The target is pullulanase from Bacillales.

Target sequence: MMKYGAEHEEHRFSLCFLEEESRGQWQDVYLGIQLEDGQKLPEGLIDPSILVICNIEGEIVQIVLHDEGCDSEFQFTYAEKEQIEKYVNQHVSAKKNDE

Starting minibinder sequence: SEERQRLKALALELVAEAIRAAKRGDFEAMNRIIDRALSEVPPLMRGFVYRQALKYAEEEGLDEVAAYFQQRLIEHYQ

Modelled complex:
């Protein structure tokens, strides 16, 4: 996670599913993020979380790094975005059987 | 960040007022109040305003209003 105009800094983190909401042709997926041991959040990033916006076919349209529920000056690196995309594709499109 | 918490509270109050206007069918007032909320907060909080507006509209059963604010949110991130 890095500020615009800063040197690249990649973090290692785990993801957890928080919530999903469907609205018309859009799907909003909210994820929690937790850094792996021994890492620190970048200065100025206090309470990170993730909004992933998908279309109704489950294709990811946008990945937004939030801070305290607001937009942030930070963004994910390409590798971090790929991890988030893999998580969403594996966990959000999964259907529960026998509801 | 007391200032961020204060601005979140202000934004939530304005969003509630805007959705009440939408419930009355006064969509011009709704948009005016949302534009005021957007002007009162820093640019990094504009996504928060749209997300609260769509959530409140959804909770009040105003599905077309919620879809409207979802579209504004998408455009905000483009």
């Amino acid at each position: 996670m890095m500020k615009y105009g800063a040197e690249h800094e990649e973090h290692r983190f785990s993801l957890c599913f928080l919530e999903e909401e469907s609205r018309g042709q859009w799907q909003d997926v909210y994820l929690g993020i937790q850094l792996e041991d021994g890492q620190k959040l970048p200065e100025g990033l206090i309470d990170p979380s993730i909004l992933v916006i998908c279309n109704i076919e489950g294709e990811i349209v946008q990945i937004v790094l939030h801070d305290e529920g607001c937009d942030s000056e930070f963004q994910f690196t390409y590798a971090e975005k790929e991890q988030i995309e893999k998580y969403v594709n594996q966990h959000v499109s999964a259907k529960k059987n026998d509801e | 960040s007391e200032e961020r918490q204060r601005l979140k509270a202000l934004a939530l109050e304005l969003v509630a007022e805007a959705i009440r206007a939408a419930k009355r069918g006064d969509f011009e007032a709704m948009n005016r109040i949302i534009d005021r909320a957007l002007s009162e907060v820093p640019p990094l909080m504009r996504g928060f305003v749209y997300r609260q507006a769509l959530k409140y509209a959804e909770e009040e059963g105003l599905d077309e209003v919620a879809a409207y604010f979802q579209q504004r949110l998408i455009e905000h991130y483009q």

All structures and binding effects here are computed, and only experiments could confirm them.

## Mutant 1

We begin with Lys8Glu and Leu54Asp in the binder, and predicted binding is greatly reduced. Originally, Lys8 hydrogen-bonds to the target's Glu68 backbone and rests against its Cys70, while Leu54 meets its Arg23. The mutant cannot be placed reliably, perhaps because this acidic surface repels the added negative charge. The starting design remains the incumbent.

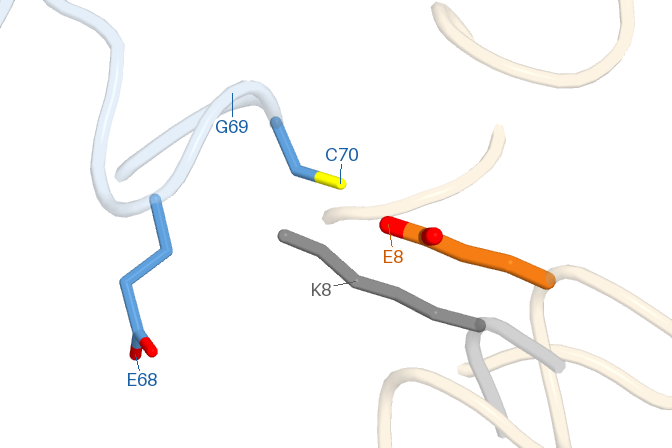
Lys8Glu beside target Glu68 and Cys70, with the old side chain gray, the new one orange and target residues blue. Here and below, any dashes link polar atoms that lie close in one sampled model; the text follows the consensus of the predictions, so the two can differ.

## Mutant 2

Leu44Val with Lys55Leu gives a poorer predicted binder. In the incumbent, Leu44 lies along the target's Asp71–Glu73 loop, bonding backbone to backbone with Asp71, while Lys55 only grazes the target. The new arrangement is uncertain, but valine may be too short to cover that loop.

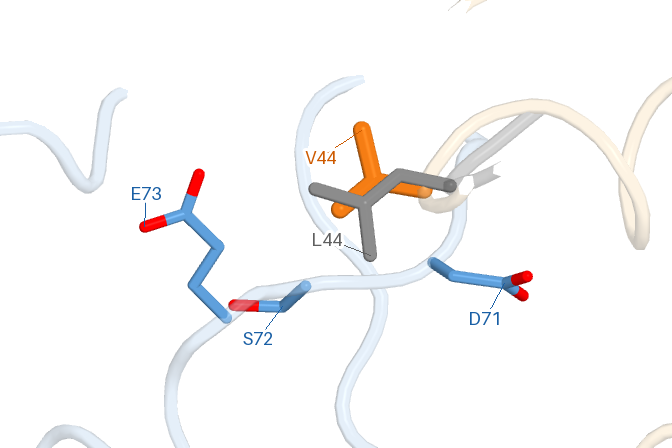
Leu44Val beside target Asp71, Ser72 and Glu73.

## Mutant 3

With Arg4Gln and Tyr77Phe, computed binding goes down sharply. The incumbent's Arg4 forms salt bridges with target Asp67 and Glu68, and its Tyr77 hydrogen-bonds to target His66 and Asp71. No dependable structure emerges, and losing either the charge or the hydroxyl could be responsible.

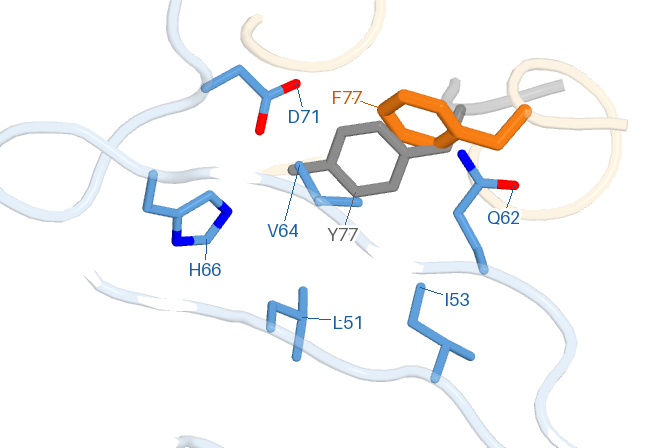
Tyr77Phe among target Ile53, Val64, His66 and Asp71.

## Mutant 4

Next come Gln70Asp and Ile74Val in helix 4, and predicted binding is greatly improved. Binder Gln70 hydrogen-bonds to target Arg23 and Asp28, whereas aspartate forms a salt bridge with Arg23. The smaller Val74 keeps contact with target Trp26 but lets go of Ile53.

Binder Arg51 also shifts, leaving the target's His66 and Gly69 to bond with Asp28 and Tyr30, though this brings it near the positive Arg23. The new charge pairs plausibly outweigh the losses, which include binder Arg4's bridge to target Asp67. This mutant becomes the incumbent.

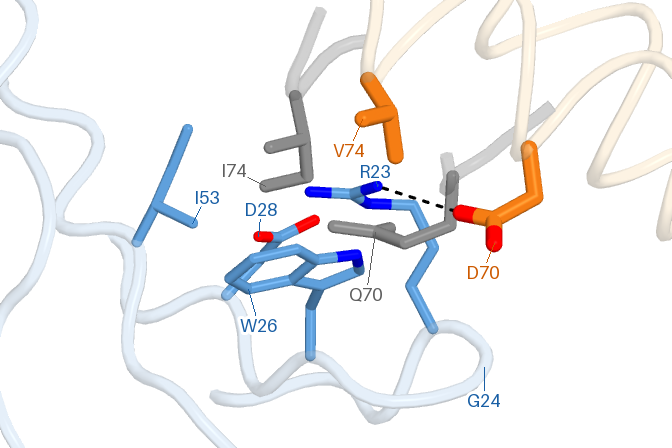
Gln70Asp and Ile74Val with target Arg23, Trp26, Asp28 and Ile53.

## Mutant 5

Gly47Lys and Val74Glu together are expected to hurt badly. Binder Gly47 sits just beside target Asp71, and binder Val74 leans on target Trp26. The mutant's placement is unresolved, but lysine may crowd a tight spot, and glutamate seems a poor partner for an aromatic ring.

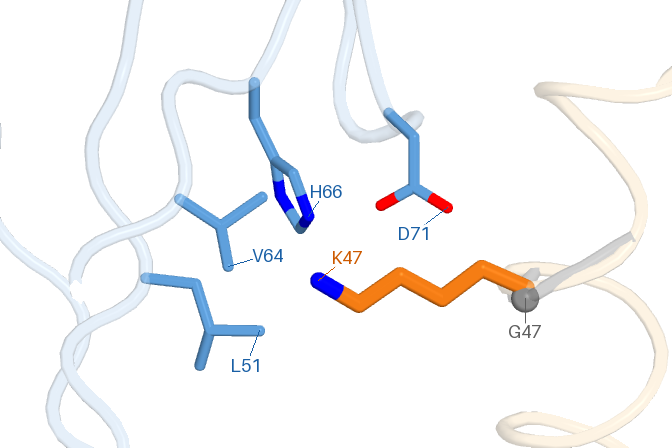
Gly47Lys overlaid on the incumbent's pose, near target Val64, His66 and Asp71.

## Mutant 6

Gly47Ala with Glu58Gln makes a better predicted binder. Alanine, like glycine, only brushes target Asp71, but may steady helix 3. Glutamine removes a negative charge close to target Glu21, probably easing repulsion. Elsewhere, binder Arg4 trades its salt bridge with target Glu68 for contact with Cys70. We carry both mutations forward.

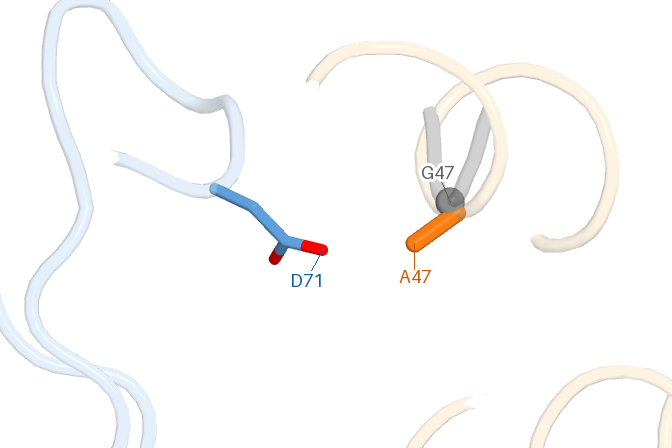
Gly47Ala next to target Asp71.

## Mutant 7

With Arg51Phe and Leu73Gln, we expect a much weaker binder. The incumbent's Arg51 hydrogen-bonds to target Tyr30, and its Leu73 lies against target Arg23. We have no trustworthy new structure, but phenylalanine cannot make that bond, and glutamine offers less nonpolar surface.

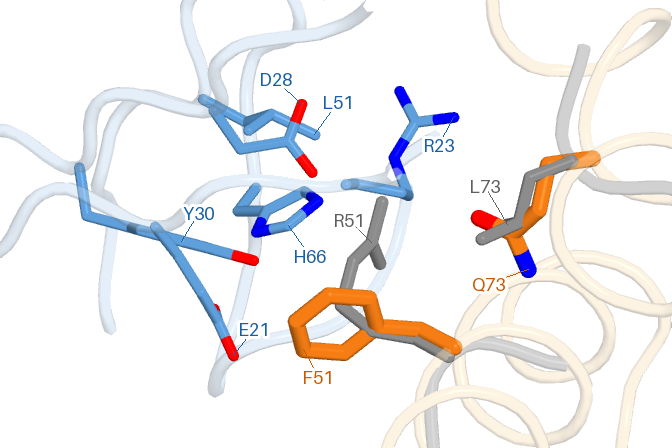
Arg51Phe and Leu73Gln overlaid on the incumbent's pose, near target Arg23, Asp28 and Tyr30.

## Mutant 8

Leu44Phe and Asp70Ser send computed binding far down. The incumbent's Leu44 fits against target Asp71 and Ser72, where a rigid ring may sit awkwardly. Serine, meanwhile, cannot keep the salt bridge to target Arg23. Either could matter, since the mutant's geometry is unclear.

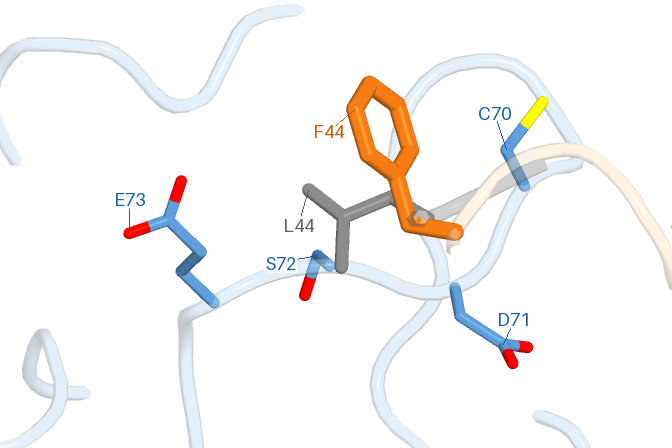
Leu44Phe along the target loop from Cys70 to Glu73.

## Mutant 9

Now Asp70Gln restores the original glutamine alongside Val74Ala, and predicted binding is greatly reduced. The salt bridge to target Arg23 gives way to a hydrogen bond with its backbone, and alanine scarcely reaches target Trp26. Binder Arg4 regains its bridge to target Glu68, apparently without compensating.

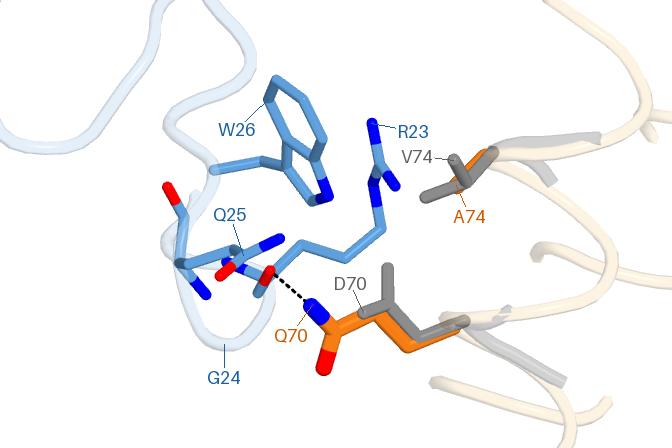
Asp70Gln and Val74Ala with target Arg23 and Trp26.

## Mutant 10

Asp70Thr plus Val74Ile yields a far poorer predicted binder. Threonine still touches target Arg23, and isoleucine still touches target Trp26, but the salt bridge at binder position 70 disappears. This suggests that contact alone cannot replace the charge, although isoleucine's extra bulk may contribute.

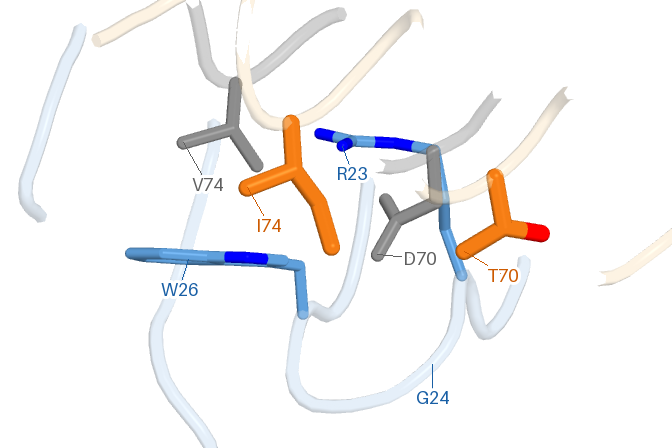
Asp70Thr and Val74Ile with target Arg23 and Trp26.

## Mutant 11

For Leu44His with Arg51Trp, computed binding drops steeply. Histidine touches target Ser72 and Glu73 but loses the backbone hydrogen bond to Asp71. Tryptophan settles against target Arg23 and Leu51, giving up the bond to Tyr30. Binder Met45 also leaves target Cys70, and binder Lys55 loses its bridge to target Glu21, so the rings seem to disturb helix 3's seating.

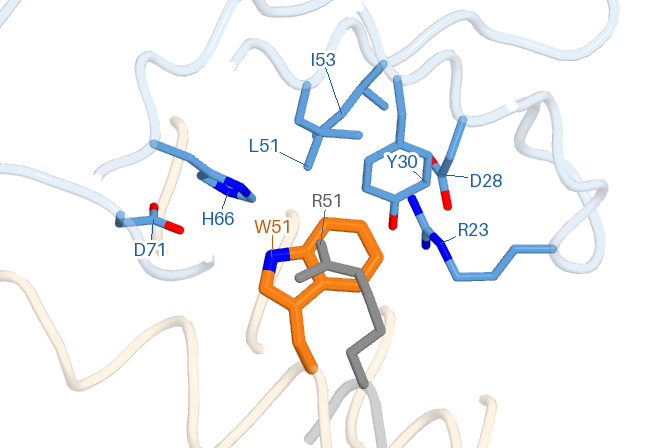
Arg51Trp among target Arg23, Tyr30 and Leu51.

## Mutant 12

Combining Asp70His and Tyr77Asn is expected to hurt severely. The incumbent's Tyr77 spreads over target strand residues Leu51, Ile53, Gln62 and Val64. Asparagine is probably too small and polar for that patch, and histidine lacks a negative charge for target Arg23, though the new contacts remain unknown.

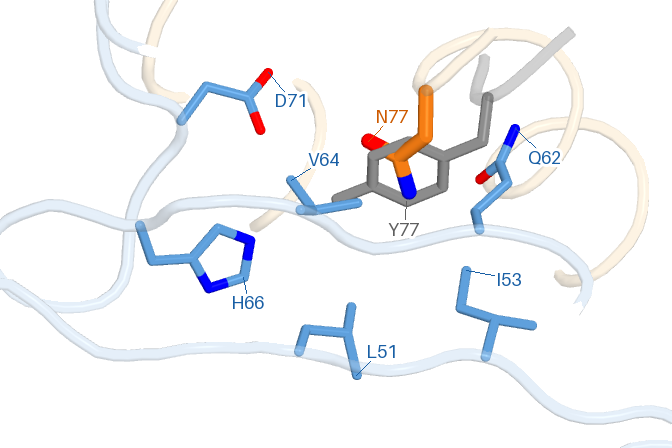
Tyr77Asn facing target Leu51, Ile53, Gln62 and Val64.

## Mutant 13

The Leu44Glu and Asp70Trp mutant is expected to be a much weaker binder. Its position is uncertain, so we reason from chemistry. Glutamate replaces leucine's nonpolar contact with a like charge beside target Asp71, while tryptophan puts uncharged bulk where aspartate pairs with target Arg23.

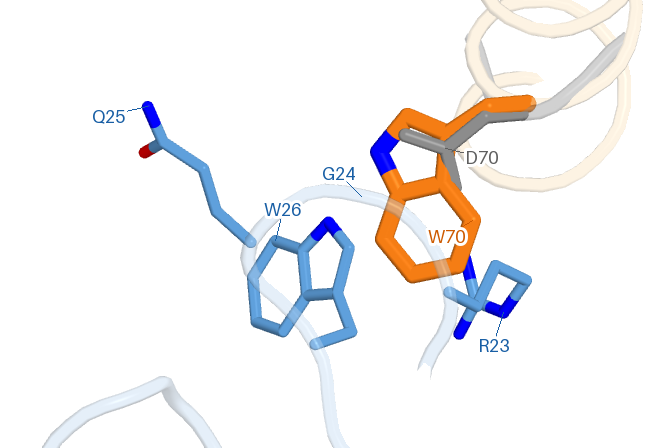
Asp70Trp overlaid on the incumbent's pose, beside target Arg23 and Trp26.

## Mutant 14

Phe48Ile and Arg51Leu leave predicted binding greatly reduced. The pair removes both the aromatic ring against target Cys70 and the hydrogen-bond donor to target Tyr30. Both losses are plausible causes, with no reliable complex to inspect.

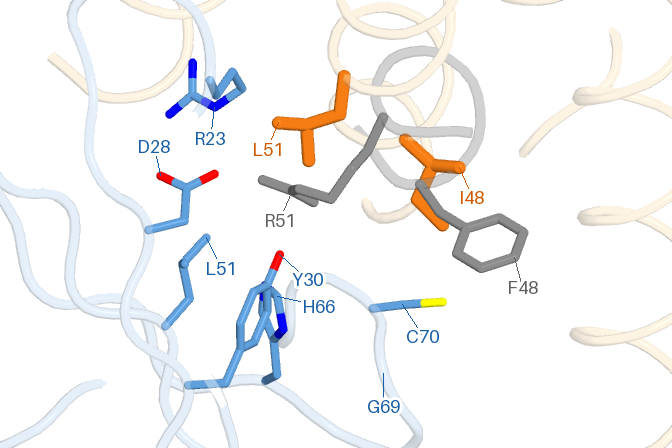
Phe48Ile and Arg51Leu with target Tyr30, His66 and Cys70.

## Mutant 15

Val74Leu with Tyr77Phe is a far poorer predicted binder. Leucine, although larger than valine, loses steady contact with target Trp26. Phenylalanine lacks the hydroxyl that bonds to target Asp71 and keeps only Val64 among tyrosine's partners. Binder Asp70 also stops resting against target Arg23, suggesting that even conservative changes can unseat helix 4.

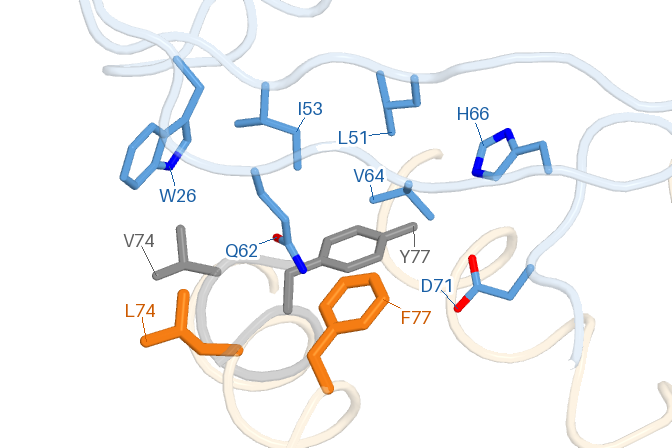
Val74Leu and Tyr77Phe with target Trp26, Val64 and Asp71.

## Mutant 16

With Ser1Arg and Leu44Lys, computed binding falls a long way. In the incumbent, these residues use their backbones to bond with target Glu68 and Asp71, respectively. Positive charges might seem to suit this acidic loop, and without a credible new structure the contacts do not explain the result.

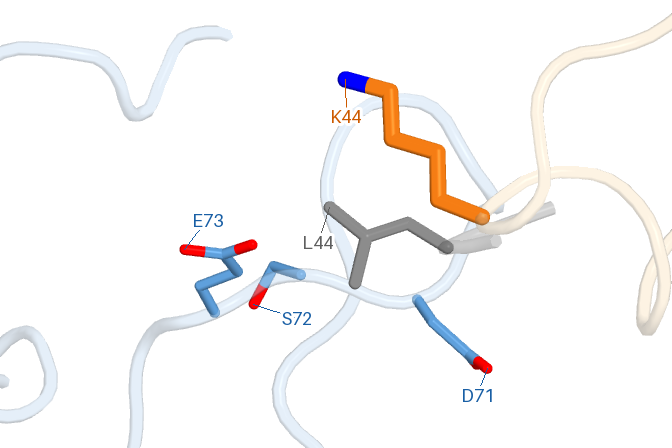
Leu44Lys beside target Asp71, Ser72 and Glu73.

## Mutant 17

Leu54Ala and Ala66Ile together are expected to help. Alanine keeps leucine's contact with target Arg23, while isoleucine brings binder position 66 just within reach of target Gly24. Binder Gln58 gains a hydrogen bond to the target's Ser22 backbone, binder Lys8 meets target Cys70, and binder Arg51 replaces Tyr77 against target Leu51. A subtle reseating may explain the gain, and we keep both mutations.

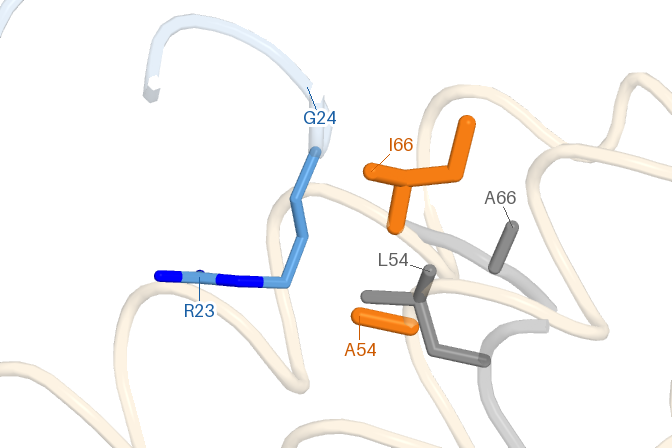
Leu54Ala and Ala66Ile near target Arg23 and Gly24.

## What the target favors

Mutant 17 is the best design overall and a far better predicted binder than the start. It carries Gly47Ala, Leu54Ala, Glu58Gln, Ala66Ile, Gln70Asp and Ile74Val.

Final sequence: SEERQRLKALALELVAEAIRAAKRGDFEAMNRIIDRALSEVPPLMRAFVYRQAAKYAQEEGLDEVIAYFDQRLVEHYQ

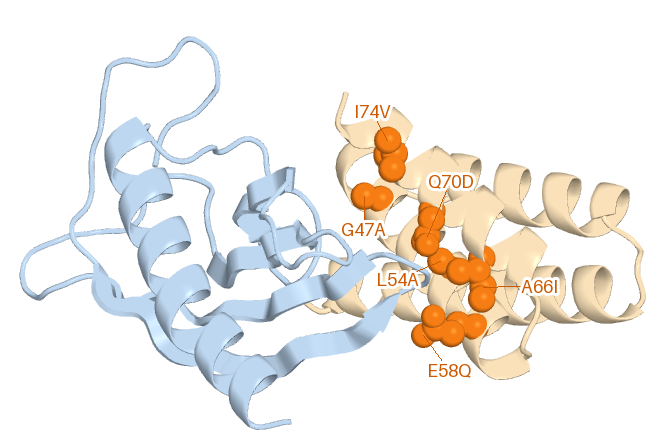
The final complex, with the target pale blue, the binder pale orange and side chains that differ from the start as orange spheres.

Because the mutations come in pairs, each position's preference is an inference. On binder helix 4, the predictions favor Asp70 to pair with target Arg23, a compact nonpolar Val74 against target Trp26, and Tyr77 to cover the target's strands while bonding to its Asp71.

Along the target's acidic loop, from Asp67 to Glu73, they favor keeping the binder's positive Arg4 and Lys8, its nonpolar Leu44, Met45 and Phe48, and its hydrogen-bonding His76. Helix 3 fares best with Arg51 bonding to target Tyr30, small alanines at 47 and 54, and a neutral Gln58, accompanied by Ile66 on helix 4.

The predictions argue against removing the binder's charge at 70 or hydroxyl at 77, putting nonpolar residues at 51, or placing charged or aromatic side chains at 44.